# Fitting an antibody Fv to a proteic killer suppression protein

A surface that mixes charged and nonpolar side chains poses a chemical problem: a binder must cover the nonpolar groups while replacing the water it strips from the charged ones. The proteic killer suppression protein from Bacillota presented such a site. All structures and binding effects described here came from computational prediction, not measurement.

Target sequence: MIVVIKNKKLEKIINDRNKLIRKYGPENAKLIIRRLNELKAADSLGIIVEYRIGRCHSLSGDLNGKYALDLDHPDRLIIKPVFEANTDFSKLDLYEVKEVIIEEVKDYHD

Starting Fv: VH: EVQLVESGGGLVQPGGSLRLSCAASGYTFSKFAIHWVRQAPGKGLEWIGGIAPVDGSPIFSPKFKGRFTISADTSKNTAYLQMNSLRAEDTAVYYCARRVIDRPLDYWGQGTLVTVSS VL: DIQMTQSPSSLSASVGDRVTITCRASSSIYDSFLHWYQQKPGKAPKLLIYSASKLQSGVPSRFSGSRSGTDFTLTISSLQPEDFATYYCQQDYYPFTFGQGTKVEIK

Modelled complex:
């Protein structure tokens, strides 16, 4: 599916191996690239969550409507689904989600 | 009202084949996965596999990969379990159940009995 | 594969008793992956608790779920006649696995 990085600063870090390692460390750098490749290869967000790729799960509270994939514990890759404008967000159909936004790397406990 | 109805169970000889159906109603079929779970007489629950009807790509327990196939027909709101090379240990009640991605198997059918014996 | 080990395999209890059933995961899982089902004889399983501690719609508040480390617990605070059943935990990281079940019988 289509994977978009939230902003130019994060995009520059992710696309430069040395910056990525410097910012997040070598294990997180490896796992971030793996998660990006897994997301790009999947047909939809529904497949990612159904197969628990990266132990993907929905978030709550301030991160409601977003999803986490595992990085090097305790860090997570936070992603946001992109819906078509006429989609009822309260009736999530993740099999129709064909695009996600990479938002941040965060220390998040479920 | 959400309903799942299994059918196609019965008596079959070892080495035989059988196709089970799971007819779904009361919800938008394409928005949920359908999973198959079996229970041998007096035994616990065993996950077989599932399918997301939109993508048509099944997922299987490693134990059943190669002998069983899972498919869905969205025009009929029906999922299928094709069982081949059946053995006596495949004797069980076979359930289909609906899966919401952030929640587990929330609605189950009442099951269909498959008996594999000579 | 993640194995789910339930204890006890069976128990006998009286109406009004507090009942505790434990399910141990062989490796760490998120709460959102752990679910509890009730099954009465001759019937399909019914979802009780999802994501370790969340009650399914229509499930009485005497049912609760919690966790400590890799141990997940289903508690019935005051057992009712309709609660005599077999209880299963299930985890939904691939491949999906169930605990072997805990039969709750009348004393």
């Amino acid at each position: 599916m289509i994977v978009v990085i939230k902003n130019k600063k994060l995009e520059k870090i992710i696309n430069d191996r040395n910056k990525l390692i410097r910012k997040y460390g070598p294990e997180n750098a490896k796992l971030i690239i793996r998660r990006l490749n897994e997301l790009k290869a999947a047909d939809s967000l529904g497949i990612i969550v159904e197969y628990r790729i990266g132990r993907c799960h929905s978030l709550s509270g301030d991160l409601n409507g977003k999803y986490a994939l595992d990085l090097d514990h305790p860090d997570r890759l936070i992603i946001k689904p992109v819906f078509e404008a006429n989609t009822d967000f309260s009736k999530l159909d993740l099999y129709e989600v064909k695009e996600v936004i990479i938002e941040e790397v965060k220390d998040y406990h479920d | 009202e959400v309903q799942l109805v299994e059918s196609g169970g019965g008596l079959v000889q070892p080495g035989g084949s059988l196709r089970l159906s799971c007819a779904a109603s009361g919800y938008t079929f394409s928005k949920f996965a359908i999973h198959w779970v079996r229970q041998a007489p007096g035994k616990g629950l065993e996950w077989i596999g599932g399918i997301a009807p939109v993508d048509g790509s099944p997922i299987f327990s490693p134990k059943f990969k190669g002998r069983f196939t899972i498919s869905a027909d969205t025009s009929k709101n029906t999922a299928y379990l094709q069982m081949n090379s059946l053995r006596a240990e495949d004797t069980a009640v076979y359930y289909c159940a609906r899966r919401v991605i952030d929640r587990p198997l929330d609605y189950w059918g009442q099951g269909t009995l498959v008996t594999v014996s000579s | 594969d993640i194995q789910m080990t339930q204890s006890p395999s069976s128990l006998s209890a009286s109406v009004g008793d507090r009942v505790t059933i434990t399910c141990r995961a062989s490796s760490s899982i998120y709460d959102s992956f752990l679910h509890w089902y009730q099954q009465k004889p001759g019937k399909a399983p019914k979802l009780l608790i999802y994501s370790a501690s969340k009650l399914q719609s229509g499930v009485p508040s005497r049912f609760s779920g919690s966790r400590s480390g890799t141990d997940f617990t289903l508690t019935i605070s005051s057992l009712q006649p309709e609660d005599f059943a077999t209880y299963y935990c299930q985890q939904d990281y691939y491949p999906f696995t169930f605990g072997q079940g805990t039969k709750v019988e009348i004393k």

Binder residues are marked HC (heavy chain) or LC (light chain) and numbered sequentially along each chain. Each variant was built on the running best and compared with it.

## The heavy- and light-chain loops

When HC K31Y/A52T and LC Y30W were introduced, predicted affinity fell. Neither the starting design nor this variant, altered in CDR-H1, H2 and L1, could be placed reliably on the target, so no contacts explained the decline.

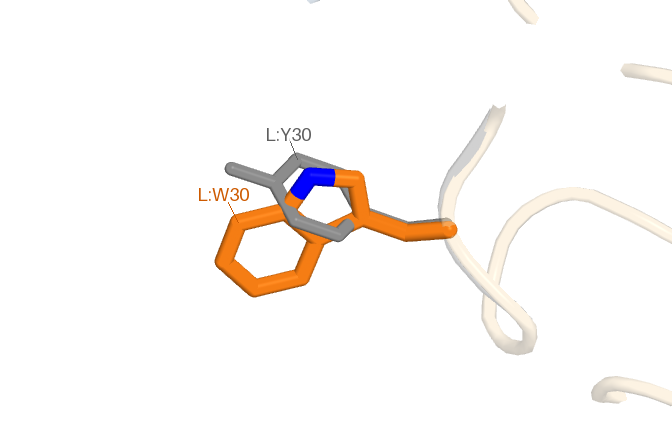
LC Y30W is shown with the old side chain gray and the new one orange; target residues, blue in other close-ups, are too distant to appear. Dashes in these pictures mark polar contacts in a single prediction; the text goes by what most predictions agree on, which may be fewer bonds.

For HC I101T/D102P with LC Y94D, the computed verdict was destabilizing for binding. The substitutions removed a charge from CDR-H3 and added one to CDR-L3, but the binding geometry remained uncertain.

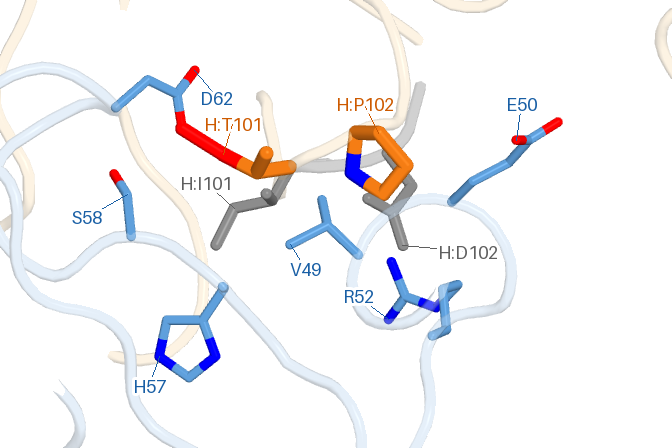
HC I101T/D102P is shown near target Val49, Glu50, Arg52 and Ser58.

Predicted affinity following LC Y30F/F33R decreased. CDR-L1 lost a hydroxyl and exchanged a ring for a positive charge, again without a dependable structure to interpret.

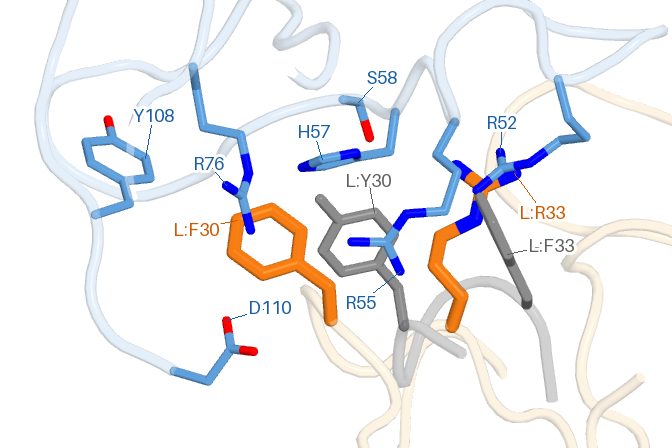
LC Y30F/F33R is shown near target Arg52, Arg55, His57 and Arg76.

Modelled engagement by the HC P58R/I101L plus LC Y93F variant waned. These changes in CDR-H2, H3 and L3 left the docking unresolved, and the starting design remained the running best.

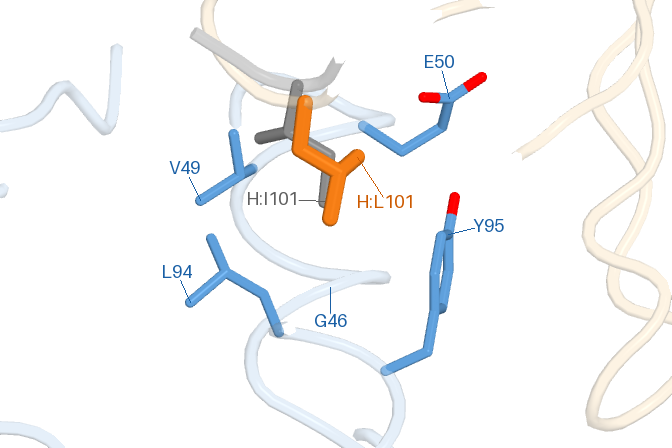
HC I101L is shown near target Gly46, Val49, Leu94 and Tyr95.

## CDR-H3 and the target helices

When HC D55G/V100Y/I101F was introduced, predicted affinity rose sharply, and a well-defined complex emerged. In CDR-H3, HC Phe101 lay against target Gly46, Leu94 and Tyr95, while HC Tyr100 hydrogen-bonded to the backbone of target Leu92. HC Gly55 in CDR-H2 only grazed target Ile47.

Covering the nonpolar helical patch plausibly helped, as might removing the aspartate's charge, but the contributions could not be separated. This variant became the running best.

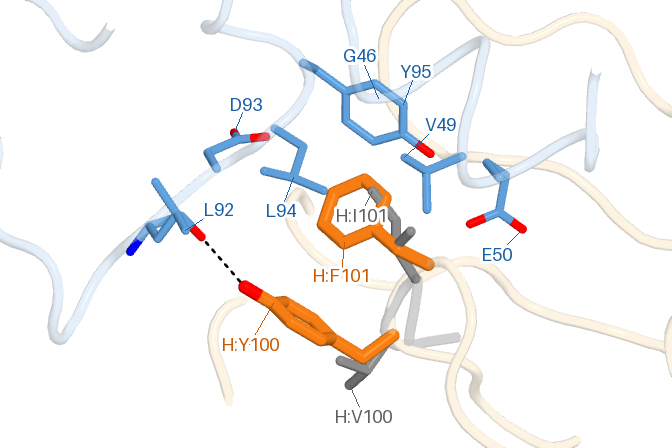
HC V100Y/I101F is shown near target Gly46, Leu92, Leu94 and Tyr95.

## The arginine-bearing loop and its neighbours

For LC Y30P/S32P/Y93R, the computed effect was strongly destabilizing. LC Tyr30 had rested against target Arg55, His57, Asp70 and Arg76 and hydrogen-bonded to Asp70. LC Tyr93 had covered target Arg52 and Arg55, whereas LC Ser32 made only glancing contacts. The variant lacked a reliable placement, perhaps because prolines distorted CDR-L1 or the added arginine repelled this basic surface.

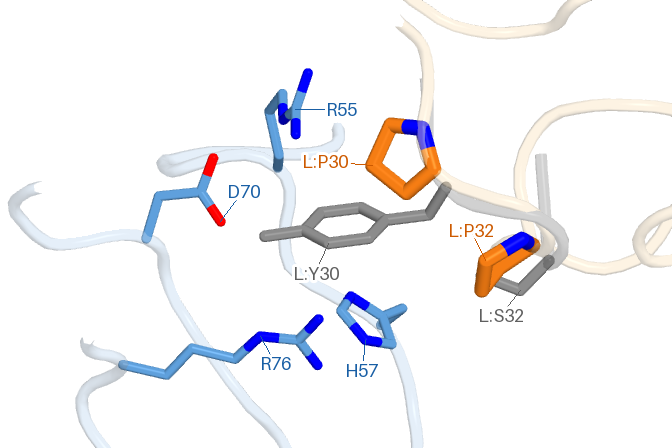
LC Y30P/S32P is shown near target Arg55, His57, Asp70 and Arg76.

Predicted affinity following HC G55I/F101K decreased steeply, and the docking became uncertain. Lysine would bring a charge to the nonpolar patch that HC Phe101 had covered, although isoleucine replacing HC Gly55 might also have crowded target Ile47.

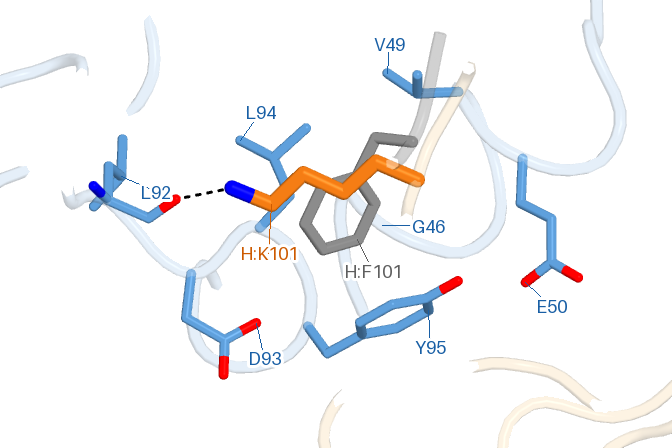
HC F101K is shown near target Gly46, Val49, Leu94 and Tyr95.

Modelled engagement by the HC S57L plus LC Y94D variant waned greatly, leaving no dependable complex. The HC Ser57 backbone had hydrogen-bonded to target Tyr51. LC Tyr94 had hydrogen-bonded to target Glu50 and leaned on Tyr51 and Arg52, so aspartate may have sacrificed packing while repelling Glu50.

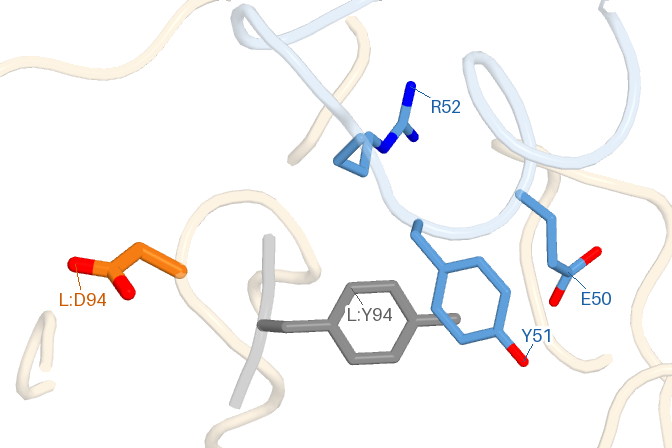
LC Y94D is shown near target Glu50, Tyr51 and Arg52.

When LC S28I/I29E/S32I was introduced, predicted affinity fell sharply. The LC Ser28 backbone had hydrogen-bonded to target Arg55, while LC Ile29 and Ser32 merely brushed the same target loop. These modest contacts did not readily explain the loss of a defined complex; CDR-L1 may have changed shape.

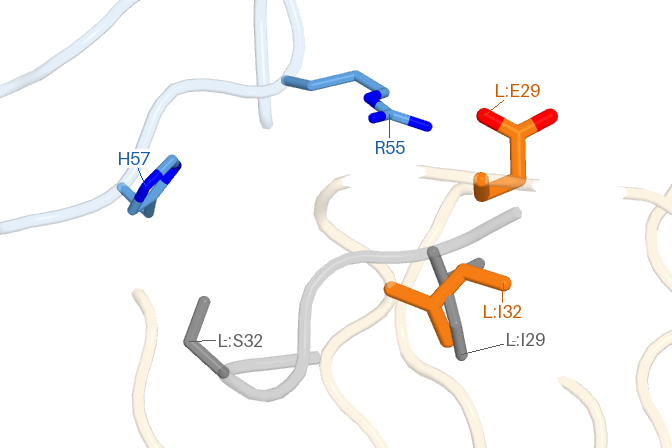
LC I29E/S32I is shown near target Arg55 and His57.

For HC R99Y/F101Y with LC S28R, the computed verdict was severely destabilizing, with no trustworthy placement. HC Arg99 had formed a salt bridge with target Glu50, despite lying near Arg52, and tyrosine could not supply that charge. A hydroxyl at the nonpolar patch and an arginine near target Arg55 were further possible costs.

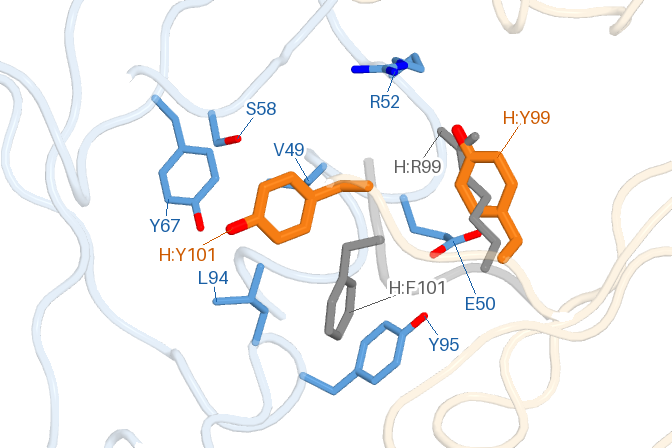
HC R99Y/F101Y is shown near target Glu50, Arg52, Leu94 and Tyr95.

Predicted affinity following HC S57F/Y100M and LC F33Y was roughly maintained. HC Phe57 kept the backbone bond to target Tyr51 and added packing there. LC Tyr33 still lay against target Arg52 but traded packing on Arg55 for a hydrogen bond to its backbone.

In exchange, HC Met100 lost the bond to target Leu92, and HC Lys31 and Asp102 lost theirs to target Lys91 and Ser58, respectively. Gains and losses apparently cancelled, and the substitutions were not retained.

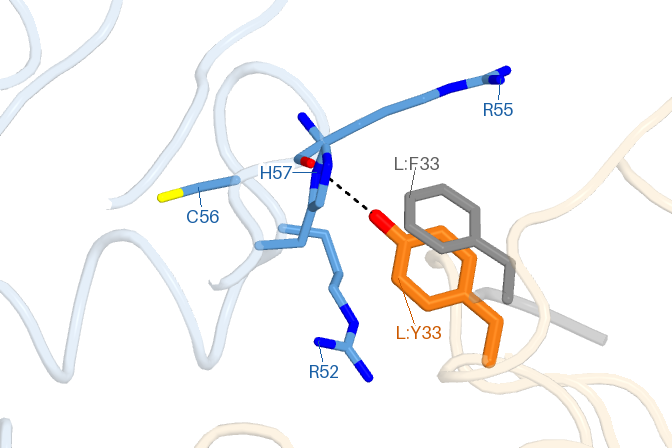
LC F33Y is shown near target Arg52, Arg55, Cys56 and His57.

## Where the target's helices meet its loops

Modelled engagement by the HC K31R/D102E plus LC Y94Q variant intensified. HC Glu102, one methylene longer than aspartate, kept the hydrogen bonds to target Ser58 and replaced a backbone bond to Arg52 with a salt bridge. HC Arg31 retained the bond to the target Lys91 backbone and added one to that of Leu92. LC Gln94 gave up tyrosine's packing and bonds to target Glu50, bonding instead to the Tyr51 backbone.

The longer charged side chains may have reached their partners more easily, though neither was tested alone. All three substitutions entered the running best.

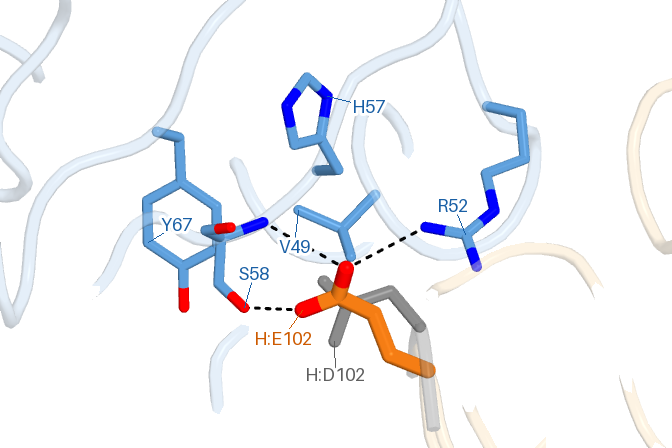
HC D102E is shown near target Val49, Arg52, His57 and Ser58.

When HC F101L and LC Y93A were introduced, predicted affinity rose. HC Leu101 covered target Gly46, Val49, Leu94 and Tyr95 as phenylalanine had, and kept its backbone bond to Glu50. LC Ala93 surrendered packing against target Arg52 and Arg55. Elsewhere, HC Arg31 exchanged its contacts with target Lys91 for a salt bridge to Asp93, and HC His35 lost a hydrogen bond to target Glu50.

Neither ring therefore seemed essential, and both substitutions were carried forward. HC Leu101 had earlier appeared in an unfavorable variant, a reminder that a combination's outcome need not reflect each member.

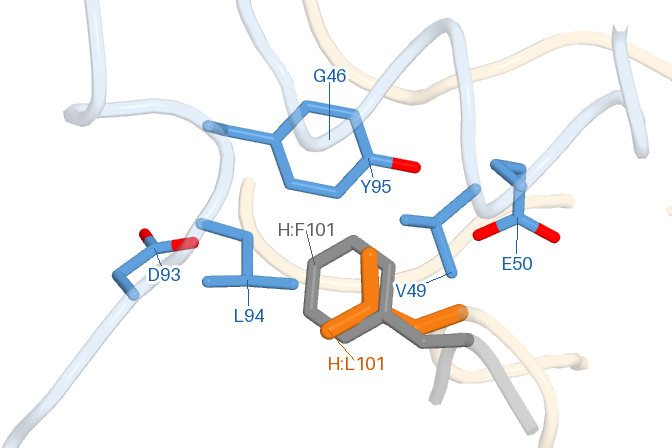
HC F101L is shown near target Gly46, Val49, Leu94 and Tyr95.

For HC S57V/E102H, the computed effect on binding was destabilizing. HC Val57 preserved the backbone bond to target Tyr51. HC His102 nestled against target Val49, His57, Ser58 and Tyr67 but lost the Arg52 salt bridge and Ser58 hydrogen bonds. Those losses probably outweighed both the packing and a restored bond from HC His35 to target Glu50.

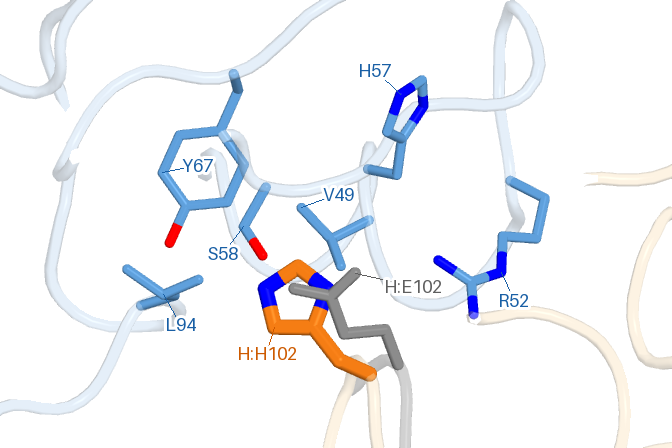
HC E102H is shown near target Arg52, His57, Ser58 and Tyr67.

Predicted affinity following HC A33P/P53G and LC F33Y decreased greatly, and the complex became ill-defined. HC Ala33 had contacted target Glu50, HC Pro53 target Tyr95, and LC Phe33 target Arg52 and Arg55. Because LC F33Y had been tolerated in another combination, altered backbone flexibility in CDR-H1 and H2 seemed the likelier cause.

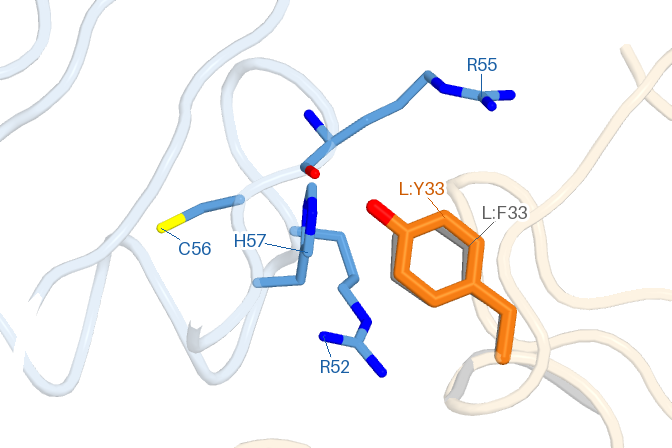
LC F33Y is shown beside target Arg52, Arg55, Cys56 and His57.

## The whole interface

The best design carried HC K31R/D55G/V100Y/I101L/D102E and LC Y93A/Y94Q. Its interface was confidently modelled, and its predicted binding far exceeded that of the start.

Final Fv: VH: EVQLVESGGGLVQPGGSLRLSCAASGYTFSRFAIHWVRQAPGKGLEWIGGIAPVGGSPIFSPKFKGRFTISADTSKNTAYLQMNSLRAEDTAVYYCARRYLERPLDYWGQGTLVTVSS VL: DIQMTQSPSSLSASVGDRVTITCRASSSIYDSFLHWYQQKPGKAPKLLIYSASKLQSGVPSRFSGSRSGTDFTLTISSLQPEDFATYYCQQDAQPFTFGQGTKVEIK

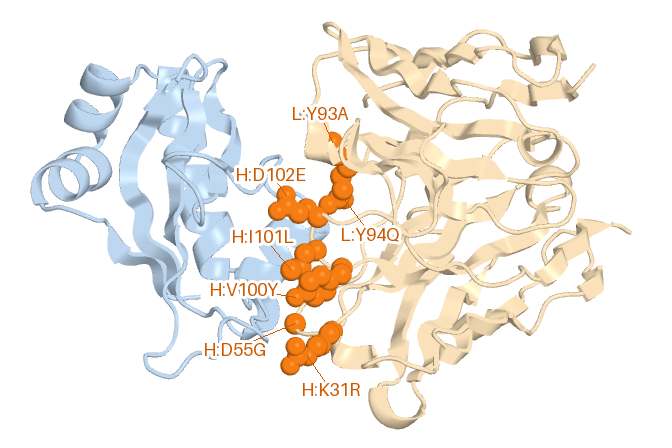
The final complex is shown with the target pale blue, the binder pale orange and the substituted side chains as orange spheres.

The predictions favored a nonpolar side chain at HC 101, leucine or phenylalanine, against the target's helical patch. Around it they favored complementary charges: HC Arg31 with target Asp93, HC Arg99 with target Glu50, and HC Glu102 and LC Asp92 with target Arg52. Aromatic LC Tyr30 and Phe33 covered the basic loop, while CDR-H2 and LC Gln94 hydrogen-bonded to target Tyr51.

Disfavored combinations put lysine at HC 101, aspartate at LC 94 or arginine near the basic loop, removed the charge at HC 99 or 102, or introduced prolines into the binding loops. Because substitutions always came in groups, each of these preferences remained an inference.